# A minibinder for an actinomycete DUF5753 protein

The target is a DUF5753 domain-containing protein from Actinomycetes.

Target sequence: MRRLFRPRGRAPGPETAARHSPSPELDDCRRELARWQRHADSFERELTRVSFERAHLLAWLAALHPSSAVVTPAAGAGPDGTHLLRLVAGGRQLSWRLPPRDIPLFAHVPYTEHAMGHGQRDGPTAVEQAAHIRSHTRLLALEGTLFATPAERRPQARSTEH

The site is mostly helical. One target helix presents E46, V50, E53, H56, L57, W60 and L64, and another runs from A126 through R134 to A141. L105, H108 and the loop residues P66, L146 and F147 also contribute.

The starting binder has 94 residues in three helices: MITLEEFKKELVELLEKYIDLLIEYLKVREEIDESEDPEDLIEEAKEIKEELKEVKKEIKDLLKKFKEQTKGSKEHRKLRKNIKIMLKIMEKME

Modelled complex:
């Protein structure tokens, strides 16, 4: 005897099947869709919040090293577009992309209108961006430039020491 | 009363702790996006978020403590200005 894999109500028209049996299945699908829609909305809000947390962390780092921080427009972006935050840390030059909504957080950072590069548009995810900040936090502390004024900074040319 | 060097060390340690938690949070969020049953991961993310709030408070308290300790000192005037900026940024994070 061959077993037919037919749900109850499949052979009749869809509307007839819906009245007798598919209502629970359709209701389950609707609940599942609504659940995923709520998850998507929640995720979008959290992603925005996490991007905001990243921006504040960068603004903190820039406040720690005001003489080594600069904001510029990204190359190819207008004055209202993506910007770059650049920091010098441990003889290295680091940059992060700033969306327009984050620029007001960097009012304490020197600004130059001359774009200094394309930035890392295809660069790291939020995790990678946070990891980059993390890896250089200790370097900033070890270099002794934390809270240094421009007159107190050592020359940037440390290339001979590698 | 803490020294400038102790303040710097404690601040860097708290910043590193904050960033480590942020990285952990971001990884959990990525796992939630890929999971068919994310409920335990969502709860983990909530716990990390509470730890982030606690570390932010510790950073804020450290900044306020050192700012108050150095009040009136000409030697630390520029540092207090930078601390004020950091505290202002932290207010906007709320």
């Amino acid at each position: 005897m061959r077993r037919l894999f037919r749900p109850r109500g499949r052979a009749p028209g869809p509307e007839t099947a819906a009245r007798h049996s598919p209502s629970p299945e359709l209701d389950d699908c609707r609940r599942e869709l609504a659940r995923w829609q709520r998850h998507a909305d929640s995720f979008e809000r959290e992603l925005t919040r996490v991007s905001f947390e990243r921006a504040h962390l960068l603004a903190w780092l820039a406040a720690l090293h005001p003489s080594s921080a600069v904001v510029t427009p990204a190359a190819g972006a207008g004055p209202d577009g993506t910007h770059l935050l650049r920091l010098v840390a441990g003889g290295r030059q680091l940059s992060w992309r700033l969306p327009p909504r984050d620029i007001p957080l960097f009012a304490h950072v020197p600004y130059t209108e001359h774009a200094m590069g394309h930035g890392q548009r295809d660069g790291p995810t939020a995790v990678e961006q946070a990891a980059h900040i993390r890896s250089h936090t200790r370097l900033l502390a070890l270099e002794g430039t934390l809270f240094a004024t421009p007159a107190e900074r050592r020359p940037q040319a440390r290339s001979t020491e590698h | 009363m803490i020294t400038l060097e102790e303040f710097k060390k404690e601040l860097v340690e708290l910043l590193e702790k904050y960033i480590d938690l942020l990285i952990e949070y971001l990884k959990v969020r990525e796992e939630i996006d890929e999971s068919e049953d994310p409920e335990d991961l969502i709860e983990e993310a909530k716990e990390i978020k509470e730890e982030l709030k606690e570390v932010k408070k510790e950073i804020k308290d450290l900044l306020k403590k050192f700012k108050e300790q150095t009040k009136g000192s000409k030697e630390h005037r520029k540092l207090r200005k930078n601390i004020k900026i950091m505290l202002k940024i932290m207010e906007k994070m709320e």

All shifts in binding are computed from predicted structures, and nothing here is measured. Each variant is built on the working design, the best so far, and compared with it. Changed residues always belong to the binder.

## L79V + N82R

In helix 3, L79 and N82 both rest against target F147. Changing them to valine and arginine is predicted to strengthen binding.

V79 keeps that contact, while R82 spans target A63, P66 and F147. Arginine's reach may help, though the two changes cannot be separated. Both enter the working design.

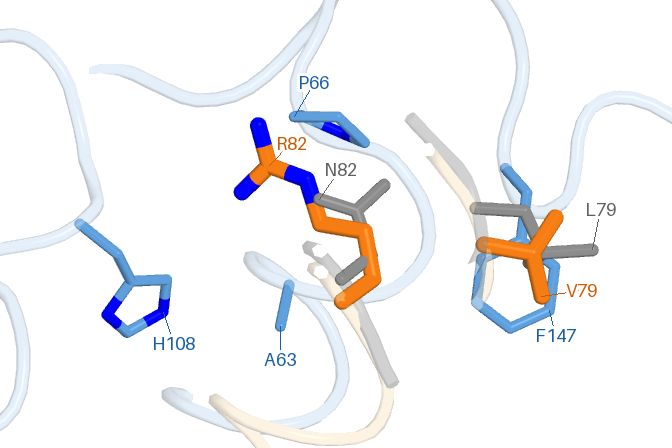
N82R and L79V near target A63, P66 and F147, with old side chains gray, new ones orange and target residues blue. The close-ups each come from a single predicted structure, whose polar contacts are dashed; the text follows the consensus of the predictions, so the two can differ.

## L15H + I19K

In helix 1, L15 touches target W60, and I19 touches target L57, I133 and R134. With histidine and lysine here, the variant is predicted to bind far worse.

No reliable bound arrangement emerges. Polar groups probably suit this greasy patch poorly, and lysine would bring a positive charge near target R134.

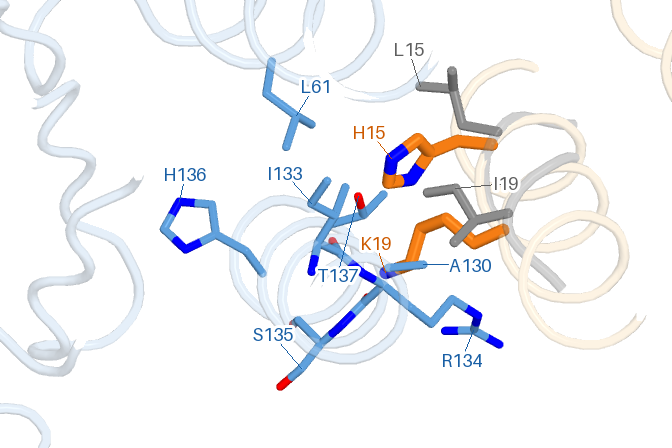
I19K and L15H laid onto the earlier pose, near target I133, R134 and T137.

## L22V + L26K

Further along helix 1, L22 grazes target L57, while L26 sits among target V50, A126 and V127. Valine at 22 with lysine at 26 is predicted to weaken binding greatly.

The binder can no longer be placed with confidence. A plausible cause is the cost of burying lysine's charge among three nonpolar residues.

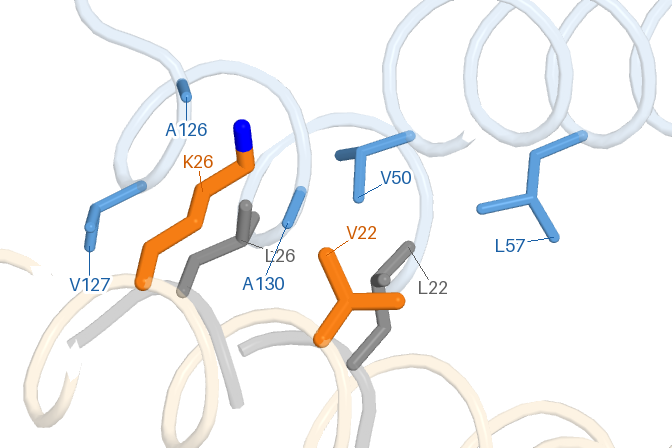
L26K and L22V with target V50, L57, A126 and V127.

## K8R + L26A

K8, early in helix 1, touches target L146 and F147 and hydrogen bonds to the L146 backbone. It becomes arginine, while L26, against target V50, A126 and V127, becomes alanine. Predicted binding is much worse.

R8 loses target F147, A26 loses target V50, and binder E16 loses its salt bridge to target R134. Alanine probably leaves empty space that leucine fills.

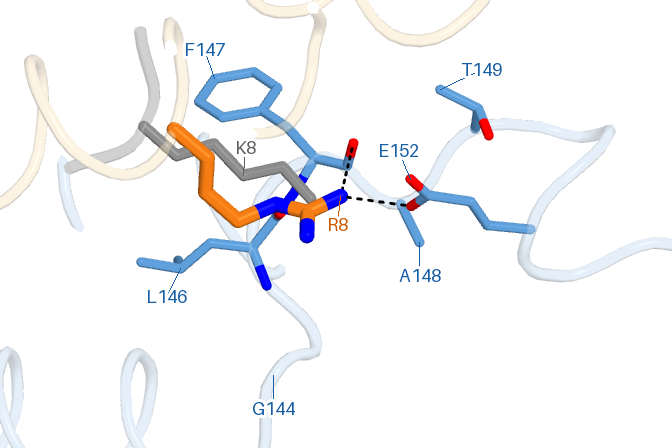
K8R beside target L146 and F147.

## Y25T + I89F

Y25 in helix 1 hydrogen bonds to target E46, and I89 in helix 3 lies against target H56, A59 and W60. Substituting threonine and phenylalanine is predicted to weaken binding sharply.

F89 adds target L105 and H108, but T25 makes no lasting contact, and the bridge from binder E16 to target R134 disappears. Threonine keeps a hydroxyl yet seems too short to deliver it.

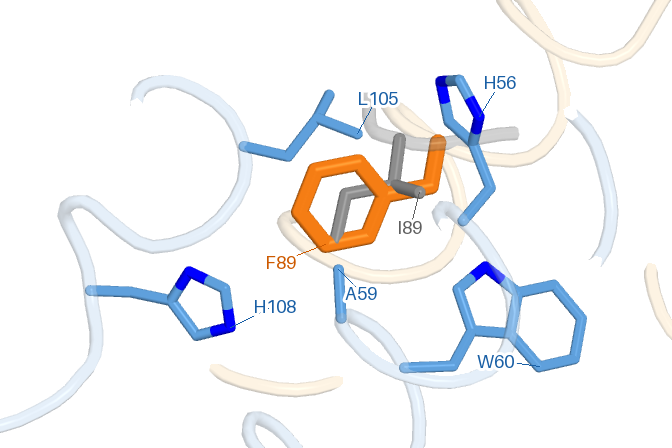
I89F among target H56, W60, L105 and H108.

## I59V + R82V

I59 in helix 2 touches target W60, and R82 covers target A63, P66 and F147. Making both valine leaves predicted binding about the same.

V59 still reaches target W60, and V82 meets target A63, L64 and F147. Position 82 thus appears not to need a charge. Neither change is kept.

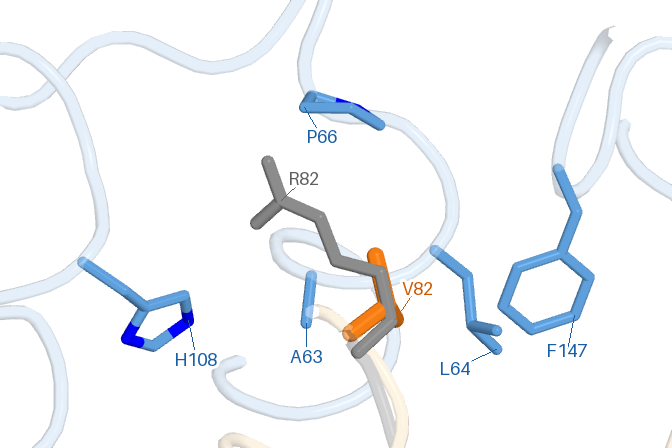
R82V near target A63, L64, P66 and F147.

## F7H + L11I

In helix 1, F7 leans on target F147, and L11 brushes target L64 and F147. The variant with histidine and isoleucine is predicted to bind far worse.

With no dependable complex, the cause is uncertain. Histidine may be too polar to replace phenylalanine, and isoleucine, which branches near the backbone, may fit poorly.

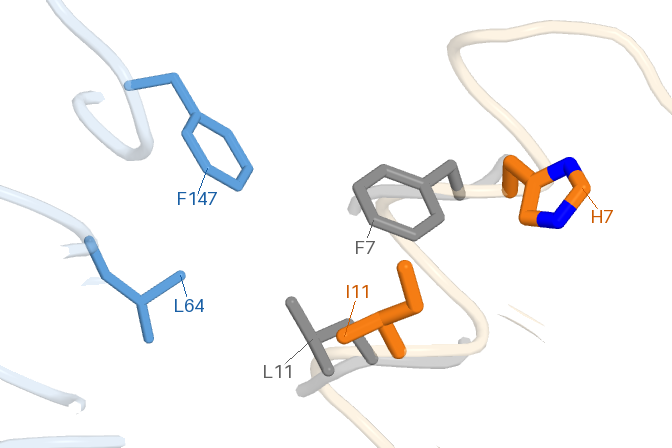
L11I and F7H laid onto the earlier pose, beside target L64 and F147.

## L11F + M86L

L11 only just reaches target L64 and F147, while M86 in helix 3 contacts target W60 and L64. Phenylalanine at 11 with leucine at 86 is predicted to bind better.

Both new residues touch target W60, L64 and F147, and position 86 keeps its backbone hydrogen bond to W60. Together they probably fill this hydrophobic patch more completely. Both changes are carried forward.

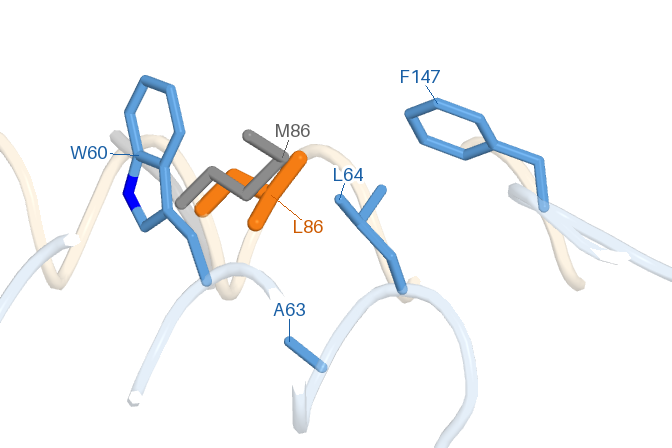
M86L with target W60, L64 and F147.

## L26V + K92S

L26 contacts target V50, A126 and V127, and K92, late in helix 3, contacts target L105. Shortening them to valine and serine is predicted to weaken binding greatly.

V26 retains all three partners, while S92 hardly reaches target L105. Looser packing is possible, but the contacts do not explain so large a loss.

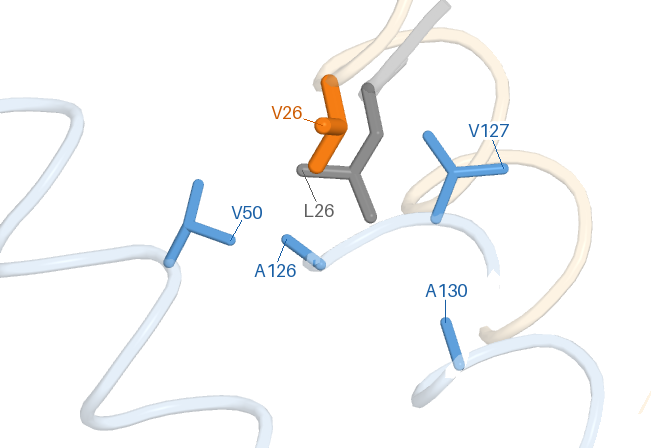
L26V among target V50, A126 and V127.

## E16D + K56Y

E16 in helix 1 forms salt bridges with target R134 and R138, as K56 in helix 2 does with target E53. With aspartate and tyrosine, the variant is predicted to bind much worse.

The shorter D16 pairs only with target R138, and uncharged Y56 merely skims target H56 and W60. Losing charge pairs on both helices is the likely cost.

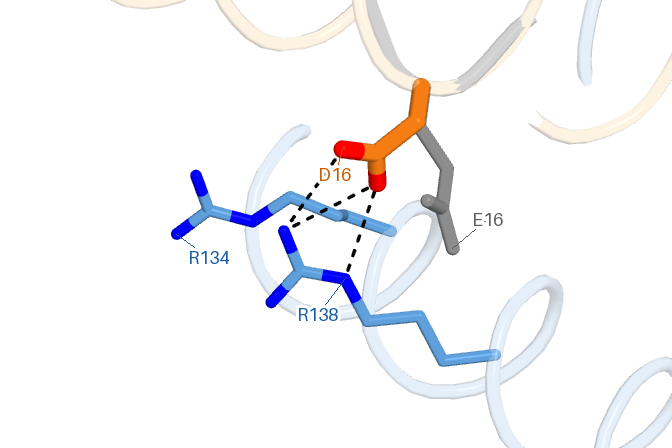
E16D near target R134 and R138, with the old binder laid onto the new pose.

## L22Y + M90T

L22 has only a glancing contact with target L57, and M90 in helix 3 rests on target W60. Changing them to tyrosine and threonine is predicted to strengthen binding.

Y22 lies against target V50, E53, L57 and A130 and hydrogen bonds to the V50 backbone. T90 hydrogen bonds to target H56 and W60. Each hydroxyl finds a partner and the ring seems to fill spare room, so either change could contribute. Both join the working design.

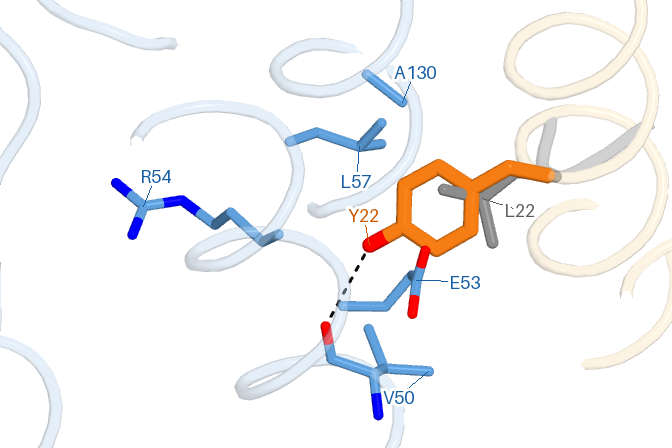
L22Y with target V50, E53, L57 and A130.

## Y22W + I89L

Y22, bonded to the target V50 backbone, becomes tryptophan. I89, now against target A59, W60 and H108, becomes leucine. Predicted binding is essentially unchanged.

W22 gives up the hydrogen bond and target A130 but keeps its other partners, while L89 adds target L105. Aromatic packing may matter more than that bond, or the changes may offset each other. The working design stands.

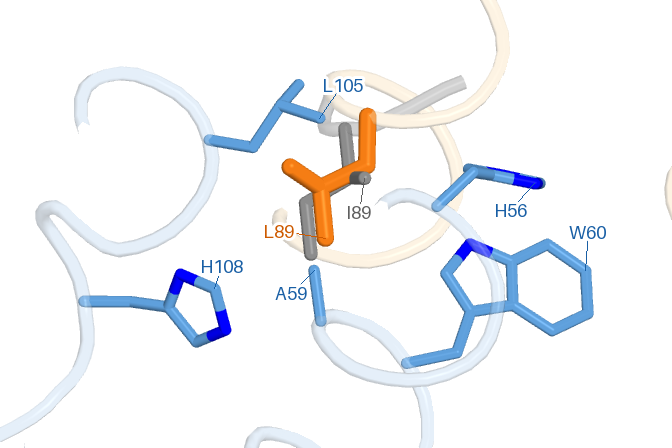
I89L near target A59, W60, L105 and H108.

## F11L + L63T

F11 touches target W60, L64 and F147, and L63 in helix 2 also touches target W60. Restoring leucine at 11 and placing threonine at 63 is predicted to weaken binding.

L11 retains only target F147, and T63 has no stable contact. Reduced hydrophobic cover over target W60 is a likely reason.

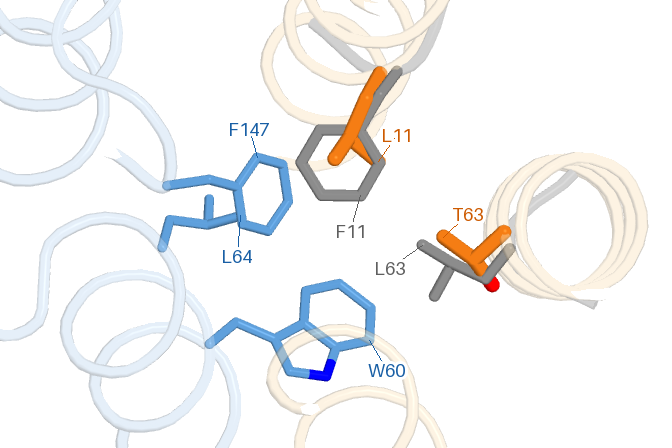
F11L and L63T with target W60, L64 and F147.

## R82S + K92F

R82 lies on target P66 and F147, while K92 touches target L105 and hydrogen bonds to the target P104 backbone. With serine and phenylalanine, predicted binding falls steeply.

The binder shifts. S82 bonds to the target L146 backbone, F92 only grazes target A89, and binder F11 leaves target W60 and L64. Both replacements of K92 accompany large losses, suggesting an anchoring role, though neither is tested alone.

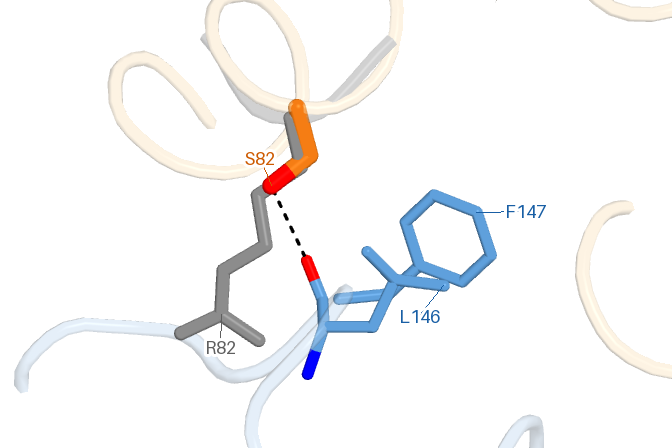
R82S beside target L146 and F147, with the old binder laid onto the new pose.

## L52E + M93L

L52 in helix 2 has no consistent target contact, and M93 in helix 3 meets target F52, H56 and L105. With glutamate and leucine, the variant is predicted to bind about as well.

L93 keeps the same partners. E52 sits near the like-charged target E53, while binder K49 switches its salt bridge from target E46 to E53, perhaps compensating. Neither change is adopted.

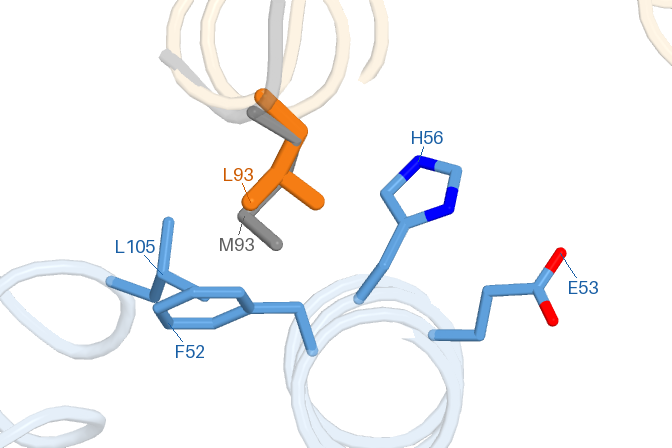
M93L among target F52, H56 and L105.

## I23F + L86Q

I23 in helix 1 touches target A130, and L86 nestles against target W60, L64 and F147. Introducing phenylalanine and glutamine is predicted to weaken binding severely.

F23 still meets target A130. Q86 hydrogen bonds to target W60 but loses leucine's packing, probably a poor trade in a nonpolar patch. Binder E16 and D20 also lose contacts with target R134, possibly because of the bulkier F23.

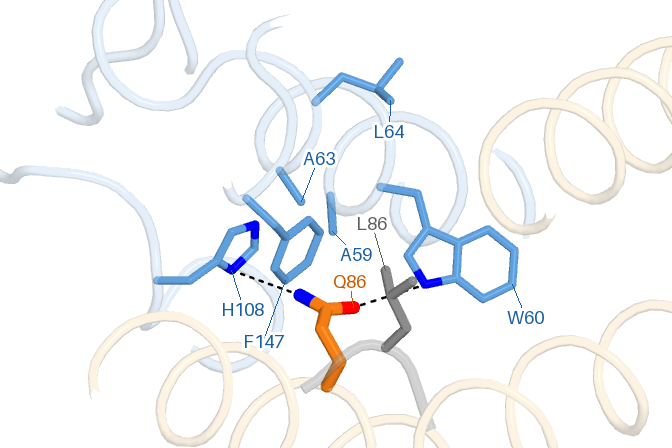
L86Q near target W60, L64 and F147.

## L63Y + I83L

L63 rests on target W60, and I83 in helix 3 lightly touches target F147. The variant with tyrosine and leucine is predicted to bind far worse.

Y63 scarcely contacts target W60, and L83 has no steady partner. The binder moves, and its K49 and K56 lose their salt bridges to target E46 and E53. Tyrosine may be too large for this position.

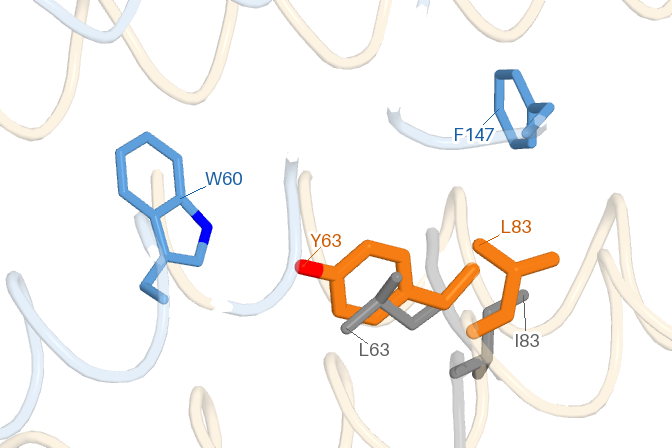
L63Y and I83L with target W60 and F147.

## The resulting design

The best design carries L11F + L22Y + L79V + N82R + M86L + M90T and is predicted to bind far better than the start, with a confidently modelled interface.

Final sequence: MITLEEFKKEFVELLEKYIDLYIEYLKVREEIDESEDPEDLIEEAKEIKEELKEVKKEIKDLLKKFKEQTKGSKEHRKVRKRIKILLKITEKME

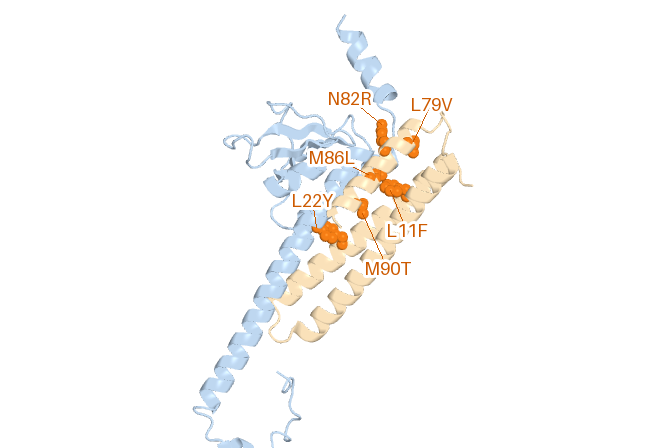
The final complex, with the target pale blue, the binder pale orange and side chains that differ from the start as orange spheres.

## What this target wants from a binder

The predictions favor close hydrophobic cover of target W60, L64 and F147, supplied by aromatic F7 and F11 and aliphatic L15, L63 and L86 on the binder. Along helix 1 they favor nonpolar I19, an aromatic ring at 22, and leucine at 26 against target V50, A126 and V127. Because changes come in pairs, these individual preferences remain inferences.

The favored polar side chains are those that reach a partner: binder E16 to target R134 and R138, Y25 to target E46, K56 to target E53, T90 to target H56 and W60, and K92 to the target P104 backbone. Binder positions 59, 89 and 93 appear to accept similar aliphatic residues, and 82 accepts arginine or valine.

The predictions argue against putting polar or charged groups into the hydrophobic patches, shrinking position 26, shortening side chains that reach for polar partners, and forcing a large ring into position 63.